Shaping a helical minibinder against a pentapeptide repeat-containing protein

This site on a pentapeptide repeat-containing protein posed a problem of mixed chemistry. Built mostly from loops, it set acidic and basic side chains among aromatic rings, so a binder had to cover nonpolar surface without burying unpaired charges.

Target: DEYCVWKACDFSDAFLSECDLSKNRFIKCRGFMLLLKDCNLSETEVDLEVHRSTNARHIIGGISCYRTRFLEANFTGQDLEGSTFEFCDVRGANFNKCNLTSVKFVGSNLNGASIRNASLVCTNLAHSEIEELDLTQADALSDLMISAEQRDYVLKCFRVTVLNP

Starting 67-residue binder: MEIDEDAFSAILSMLADGEPASREEAREELLKALGYAKRSGDDLDIQIVKRLSKTYGIDFEELEKEQ

Predicted complex (target, then binder):
């Protein structure tokens, strides 16, 4: 029943493999270039600084996740720019108010995820399950990338009617 | 031939990058990947293969019948 609370921990440049971190809470942690492979982070609370600011420069880092579970994980308000969620299960995850600019969700399951007030500029959804993802929730969708089989769903989401001559 | 985890990952990347020259080639790779996914005991691997089959317009239930 008890799960770890990680306060102000630094996971930058770490490689975590086959770890079960479900229901853990990460509070004011750092995760610049964190790599997760075959992990379970379902039902986690995630407060990670994944970028670096040095000498007035902002360095985009992000996290890289591969074949990892995030069922119902809470990312509310996170700046995840440039992160990857490749072949991940993110069903029901809360991405509200997130910066998902240039995030890759290739091959991932986004059904039931929430993206209210999130930015999906240049976000890549190719090969992912999105049929229960409400794209109208997003604040921005410029240059959104999809794979061809997702086309009809995206048009349906915005209630676009395709007419034949 | 049965494939290992490294071969499975390579197949996933190839399919996601659109590298197969034909739907038939993609189907062969999906069958190999499905074989591994069933042995791994990880439902996530099954979901991944199912999702990639959609990208290539291949009926996942037909793939399962061939295993």
């Amino acid at each position: 029943d008890e799960y770890c609370v990680w306060k102000a921990c630094d996971f930058s440049d770490a490689f975590l493999s086959e770890c079960d971190l479900s229901k853990n809470r990460f509070i004011k942690c750092r995760g610049f270039m964190l790599l997760l492979k075959d992990c379970n982070l379902s039902e986690t609370e995630v407060d990670l600084e994944v970028h670096r600011s040095t000498n007035a420069r902002h360095i985009i880092g992000g996290i890289s996740c591969y074949r990892t579970r995030f069922l119902e994980a809470n990312f509310t308000g996170q700046d995840l720019e440039g992160s990857t969620f490749e072949f991940c299960d993110v069903r029901g995850a809360n991405f509200n108010k997130c910066n998902l600019t240039s995030v890759k969700f290739v091959g991932s399951n986004l059904n039931g995820a929430s993206i209210r007030n999130a930015s999906l500029v240049c976000t890549n959804l190719a090969h992912s399950e999105i049929e229960e993802l409400d794209l109208t929730q997003a604040d921005a969708l410029s240059d959104l990338m999809i794979s061809a089989e997702q086309r009809d769903y995206v048009l349906k989401c915005f209630r676009v009617t395709v007419l034949n001559p | 031939m049965e494939i290992d985890e490294d071969a499975f990952s390579a197949i996933l990347s190839m399919l996601a990058d659109g590298e197969p020259a034909s739907r038939e080639e993609a189907r062969e790779e999906l069958l190999k990947a499905l074989g591994y996914a069933k042995r791994s005991g990880d439902d996530l691997d099954i979901q991944i293969v199912k999702r990639l089959s959609k990208t290539y317009g291949i009926d996942f239930e037909e793939l399962e019948k061939e295993q």

Every binding outcome here was computed from predicted structures, and nothing was measured. Each variant was made from the best design so far, the parent. Edited residues always belong to the binder, and their contact partners to the target.

1. Glutamine 47 to serine shortened a helix 3 residue that grazed the target's Asp89, Arg91 and Asn109. According to the prediction, the variant bound far worse than the parent. Ser47 made no lasting contact, so reach may have mattered, though such faint contacts hardly explained so large a loss.

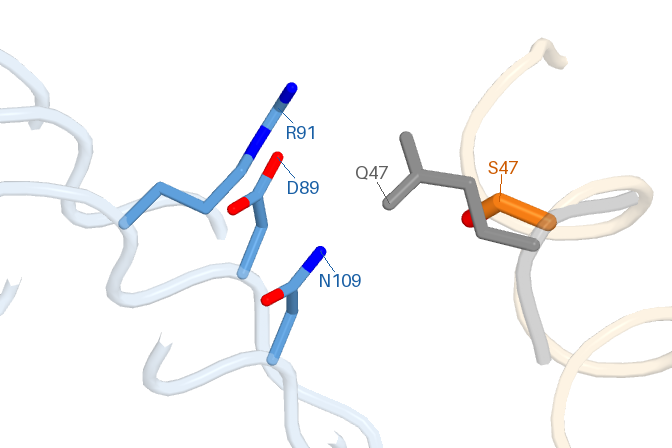
Glutamine 47 (gray) to serine (orange), with target residues Asp89, Arg91 and Asn109 in blue. Throughout, dashed lines are the polar contacts of just the one model drawn; only those that persist from model to model count as bonds in the text.

2. Leucine 44 to glutamate replaced a helix 3 side chain lying against the target's Arg67 and Arg69. The variant behaved in the model as a severely compromised binder. It could not be placed reliably. An acid looked natural beside arginines, but leucine had probably been covering their nonpolar stems.

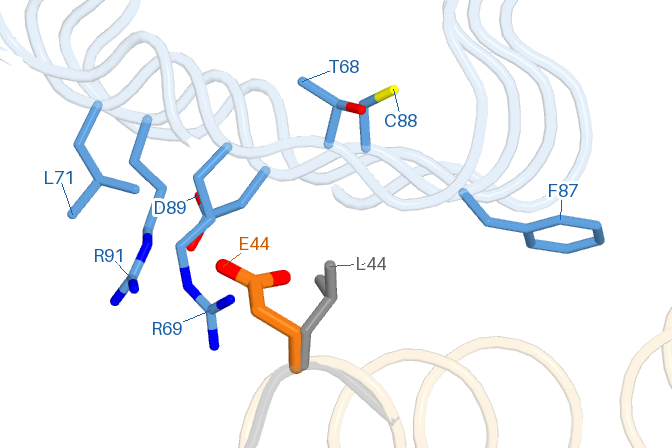
Leucine 44 to glutamate, laid onto the parent's pose near target Arg69, Phe87 and Asp89.

3. Glutamate 5 to aspartate, aspartate 42 to glycine and leucine 44 to alanine came together. Glu5 in helix 1 had formed salt bridges with Lys37 and Arg67, the loop residue Asp42 had paired with Arg69, and Leu44 had covered both arginines. After these edits, the binder was predicted to hold on far more loosely. No dependable pose emerged, perhaps because charge pairing and packing suffered together.

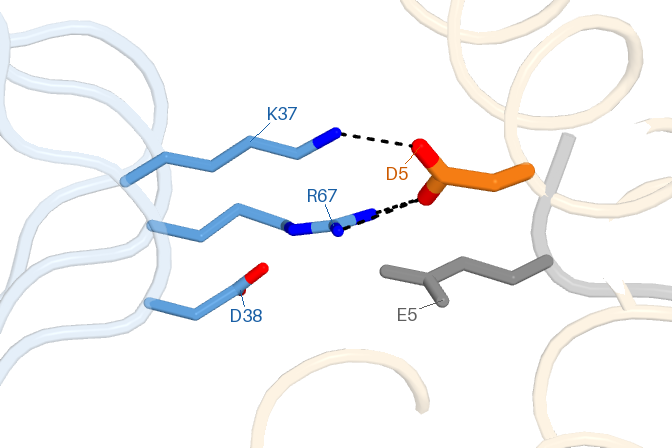
Glutamate 5 to aspartate, with target Lys37, Asp38 and Arg67.

4. Leucine 44 to phenylalanine put a ring where leucine had met Arg67 and Arg69. Predicted binding was worse than the parent's. Phe44 kept both partners and added Asp89, while the binder's Arg51 lost touch with Ser128, suggesting that the bulk nudged helix 3.

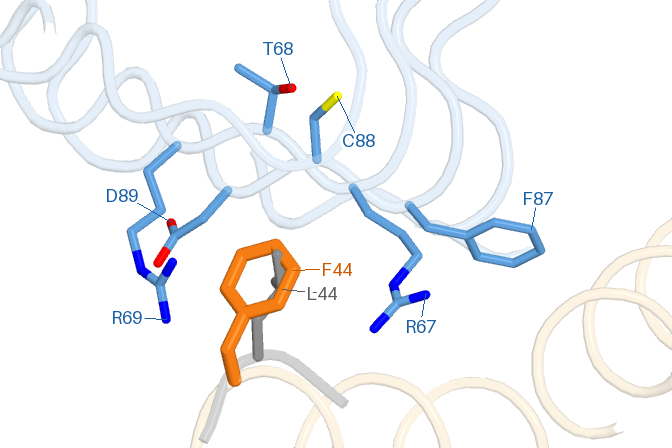
Leucine 44 to phenylalanine, with target Arg67, Arg69 and Asp89.

5. Serine 9 to tyrosine enlarged a helix 1 residue that had hydrogen-bonded to the target's Tyr66. The variant was modelled as a badly compromised binder. Its placement was uncertain, and the ring may simply have lacked room.

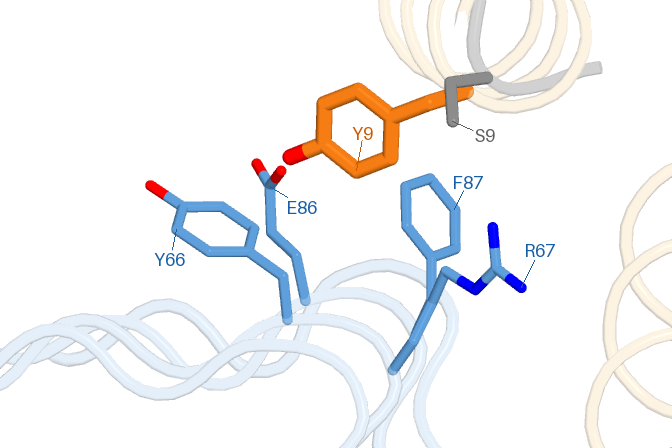
Serine 9 to tyrosine, with target Tyr66, Arg67, Glu86 and Phe87.

6. Leucine 44 to tyrosine accompanied arginine 51 to leucine. Leu44 had rested on Arg67 and Arg69, while Arg51, also in helix 3, had spanned Gly107 to Asn109 and His127 to Glu129, hydrogen-bonding to the Gly107 backbone. Afterwards, the computed grip was far looser. Tyr44 added a hydrogen bond to the Phe87 backbone and Leu51 covered less of the loops. The binder's Glu5 and Phe8 lost Arg67, which now met Asp42 and Ile48, so disturbing that target arginine may have been costly.

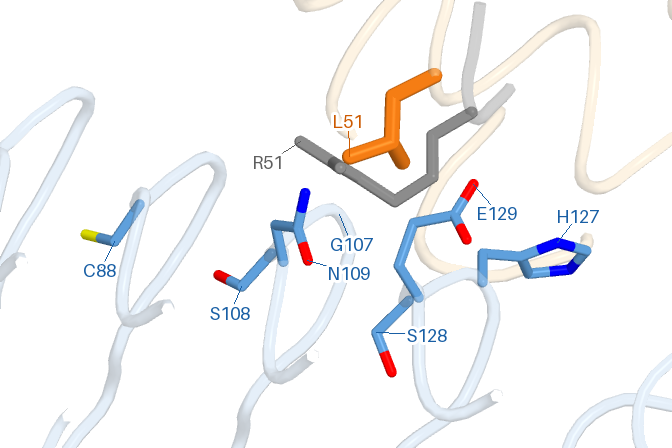
Arginine 51 to leucine, with target Gly107, Asn109 and Glu129.

7. Phenylalanine 8 to glycine, in helix 1, and leucine 44 to phenylalanine changed residues that had both leaned on Arg67. The prediction had this variant binding far worse than the parent, with no trustworthy pose. Phe44 alone had cost less, so glycine probably added damage by removing packing or loosening the helix.

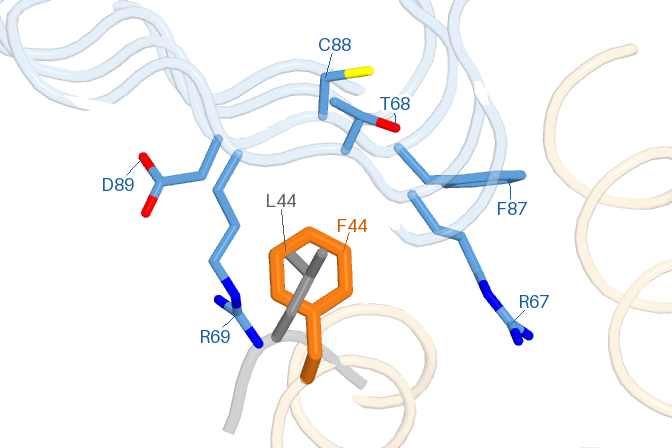
Leucine 44 to phenylalanine, with target Arg67, Arg69 and Phe87.

8. Arginine 51 to isoleucine replaced the charged side chain that had bonded to the Gly107 backbone and stretched across to Glu129. The variant behaved as a greatly improved binder in the prediction and became the parent. Ile51 lay against Gly107, Ser108, Asn109, Ser128 and Glu129, while the binder's Leu44 gained Asp89 and its Gln47 gained Asn109. A compact, branched side chain probably seated helix 3 better, outweighing the lost hydrogen bond.

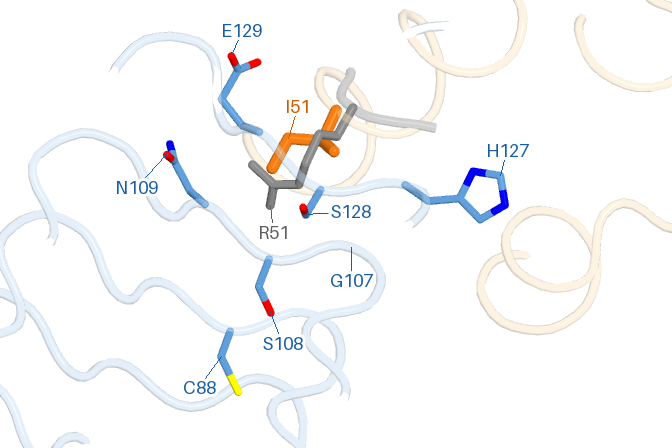
Arginine 51 to isoleucine, with target Gly107, Ser108, Asn109, Ser128 and Glu129.

9. Phenylalanine 8 to isoleucine, leucine 44 to tryptophan and threonine 55 to serine were combined. Phe8 had touched Arg67; Leu44 had touched Arg67, Arg69 and Asp89; and Thr55 in helix 3 had hydrogen-bonded to His127 and Glu149. The edited binder was expected to hold on far more loosely. Ser55 kept those bonds, but Ile8 only brushed Arg67, and Trp44 left the arginines for Phe87, Cys88, Asp89 and Asn109. Uncovering the arginines seemed a likely cause.

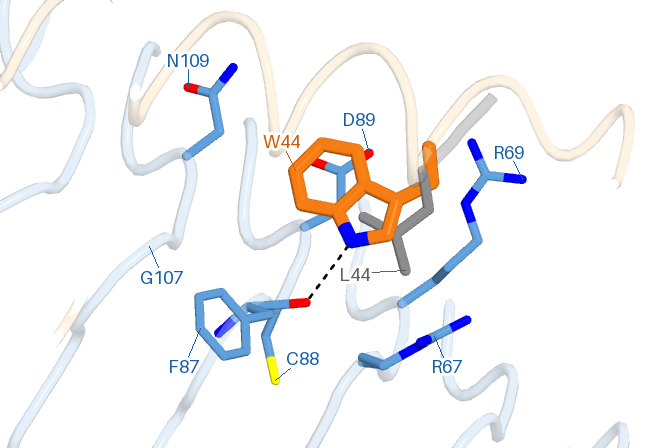
Leucine 44 to tryptophan, with target Phe87, Cys88, Asp89 and Asn109.

10. Glutamate 5 to histidine, tyrosine 36 to phenylalanine and glutamine 47 to isoleucine came next. Glu5 had paired with Lys37 and Arg67, Tyr36 in helix 2 had skimmed Arg67, and Gln47 had hydrogen-bonded to Asn109. Binding was predicted to be far worse. His5 and Phe36 found no stable partners and Ile47 made only glancing contact, which pointed to lost polar interactions without singling out an edit.

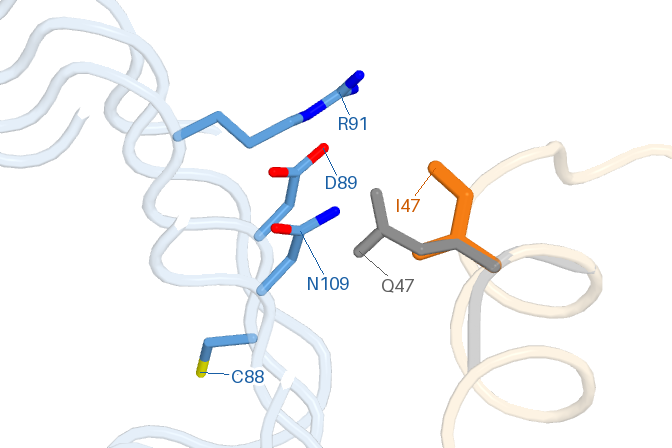
Glutamine 47 to isoleucine, with target Asp89, Arg91 and Asn109.

11. Alanine 16 to threonine joined aspartate 43 to glutamate and threonine 55 to tyrosine. Ala16 in helix 1 had touched Phe87 and made a backbone hydrogen bond to His127, Asp43 in helix 3 had grazed Arg69, and Thr55 had bonded to His127 and Glu149. The variant was modelled as a compromised binder. Thr16 lost contact, Glu43 stayed peripheral, and Tyr55 rested on His127 without either bond. The space around His127 may have suited smaller residues.

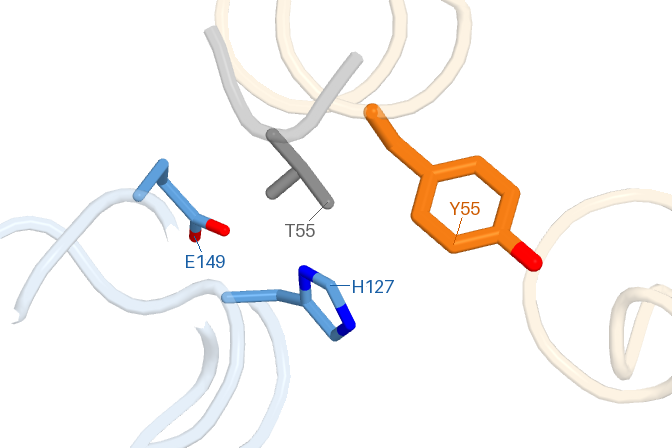
Threonine 55 to tyrosine, with target His127 and Glu149.

12. Leucine 44 to isoleucine, isoleucine 51 to tryptophan and leucine 52 to glutamine all fell in helix 3. Leu44 had covered Arg67, Arg69 and Asp89, Ile51 had sat between the Gly107 and Glu129 loops, and Leu52 had brushed Phe87 and His127. After the edits, the predicted hold was far looser. No clear docking arrangement remained; crowding by tryptophan was plausible but was not tested alone.

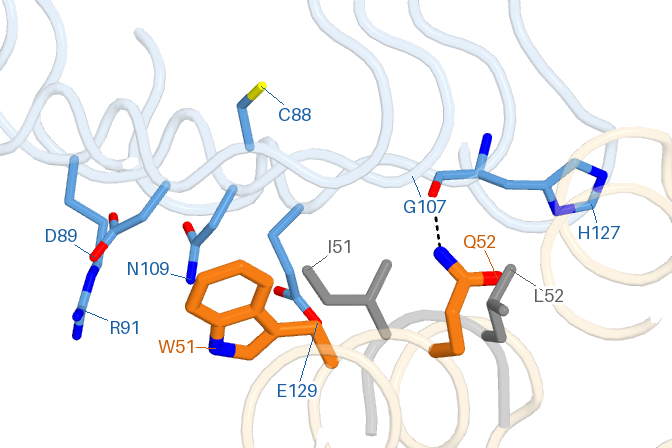
Isoleucine 51 to tryptophan and leucine 52 to glutamine, with target Gly107, Asn109, His127 and Glu129.

13. Leucine 12 to valine, in helix 1, came with aspartate 43 to proline. Leu12 had pressed on Phe87, and Asp43 had scarcely reached Arg69. According to the prediction, the variant bound worse than the parent. Both positions kept their partners, so the contacts did not explain the loss.

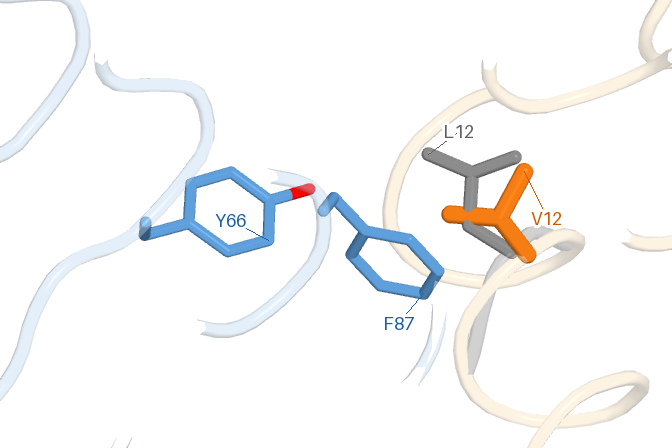
Leucine 12 to valine, with target Tyr66 and Phe87.

14. Glutamate 5 to lysine reversed the charge facing Lys37 and Arg67, and leucine 12 to glutamine made a Phe87 contact polar. The variant behaved as a weaker binder in the model. Lys5 had no steady partner, and the binder's Ser9 lost its bond to Tyr66. Gln12 stayed on Phe87 and hydrogen-bonded to Glu86, apparently too little compensation.

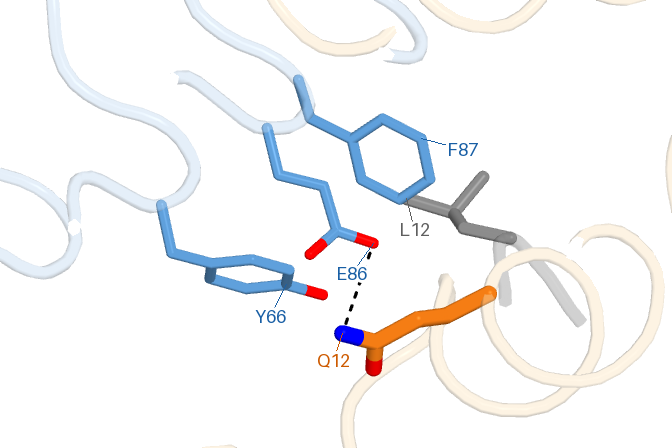
Leucine 12 to glutamine, with target Tyr66, Glu86 and Phe87.

15. Serine 9 to aspartate was paired with leucine 15 to phenylalanine in helix 1. Ser9 had bonded to Tyr66, whereas Leu15 had no regular partner. Afterwards, the binder was predicted to hold on more tightly, and both edits were carried forward. Asp9 kept the bond and added salt bridges to Lys37 and Arg67, while Phe15 only skimmed His127. Charge pairing seemed the likelier reason, though neither edit was isolated.

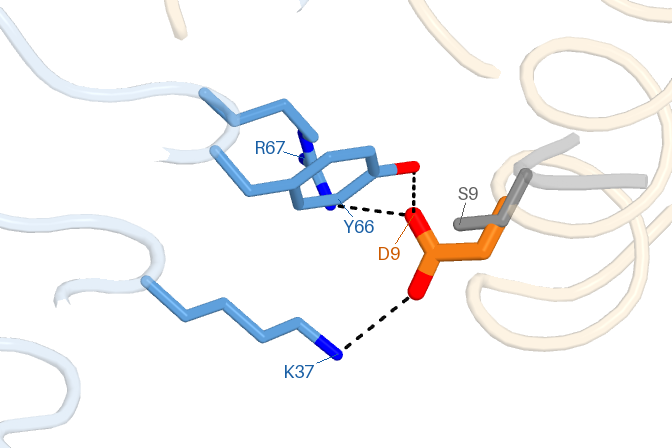
Serine 9 to aspartate, with target Lys37, Tyr66 and Arg67.

16. Glutamate 5 to arginine, aspartate 43 to glutamate and threonine 55 to asparagine were combined. Glu5 had paired with Arg67 close to the target's Asp38, Asp43 had grazed Arg69, and Thr55 had bonded to His127 and Glu149. Computed binding was worse than the parent's. Arg5 bridged to Glu18 and Asp38 but sat near the like-charged Arg67, and Glu43 changed little. Asn55 bonded to the His127 backbone and lost the Glu149 bond. Either exchange could have been unfavorable.

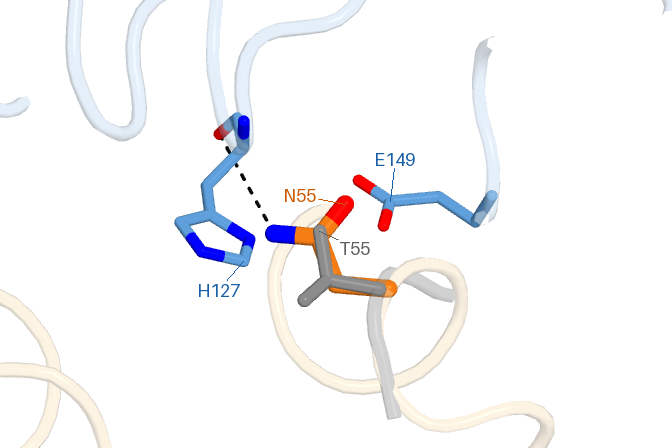
Threonine 55 to asparagine, with target His127 and Glu149.

17. Alanine 7 to glutamate and serine 13 to arginine changed helix 1 residues without steady partners, while threonine 55 to serine trimmed the residue bonded to His127 and Glu149. The variant was modelled as an improved binder and was kept. Arg13 formed a salt bridge with Glu86, Ser55 preserved both bonds, Glu7 stayed off the target, and the binder's Leu12 gained Tyr66. The new bridge plausibly helped, but the edits could not be separated.

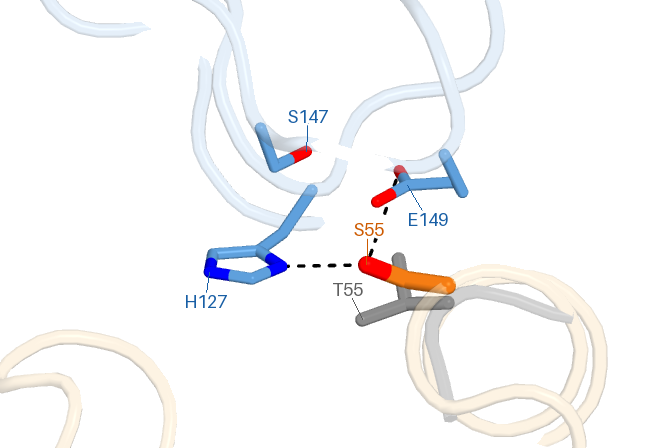
Threonine 55 to serine, with target His127, Ser147 and Glu149.

Variant 17 was the best design overall, carrying Glu7, Asp9, Arg13, Phe15, Ile51 and Ser55. It had a confidently modelled interface and was predicted to bind far better than the starting design.

Final binder: MEIDEDEFDAILRMFADGEPASREEAREELLKALGYAKRSGDDLDIQIVKILSKSYGIDFEELEKEQ

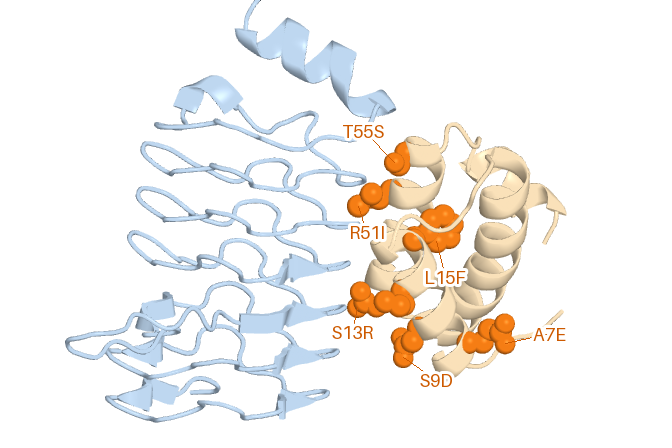
The final complex, with the target pale blue, the binder pale orange and side chains that differ from the start as orange spheres.

The predictions favored a binder that surrounded the target's Lys37, Arg67 and Arg69 with acids at positions 5, 9, 42 and 45, while Phe8 and Leu44 supplied nonpolar packing against the arginines. The binder's Leu12, Ala16, Ile48 and Leu52 covered Phe87, and its Arg13 and Lys54 paired with target acids. Helix 3 did best with glutamine at 47 reaching Asn109, a small hydroxyl side chain at 55 for His127 and Glu149, and compact, hydrophobic isoleucine at 51, the only edit to improve predicted binding on its own.

The predictions went against every variant that replaced the binder's Glu5, Phe8, Leu12, Leu44 or Gln47, and against large aromatics at positions 9, 44, 51 and 55. Many of those edits came in combinations, so the firmest things to avoid were an acid or a ring at 44, serine at 47 and tyrosine at 9.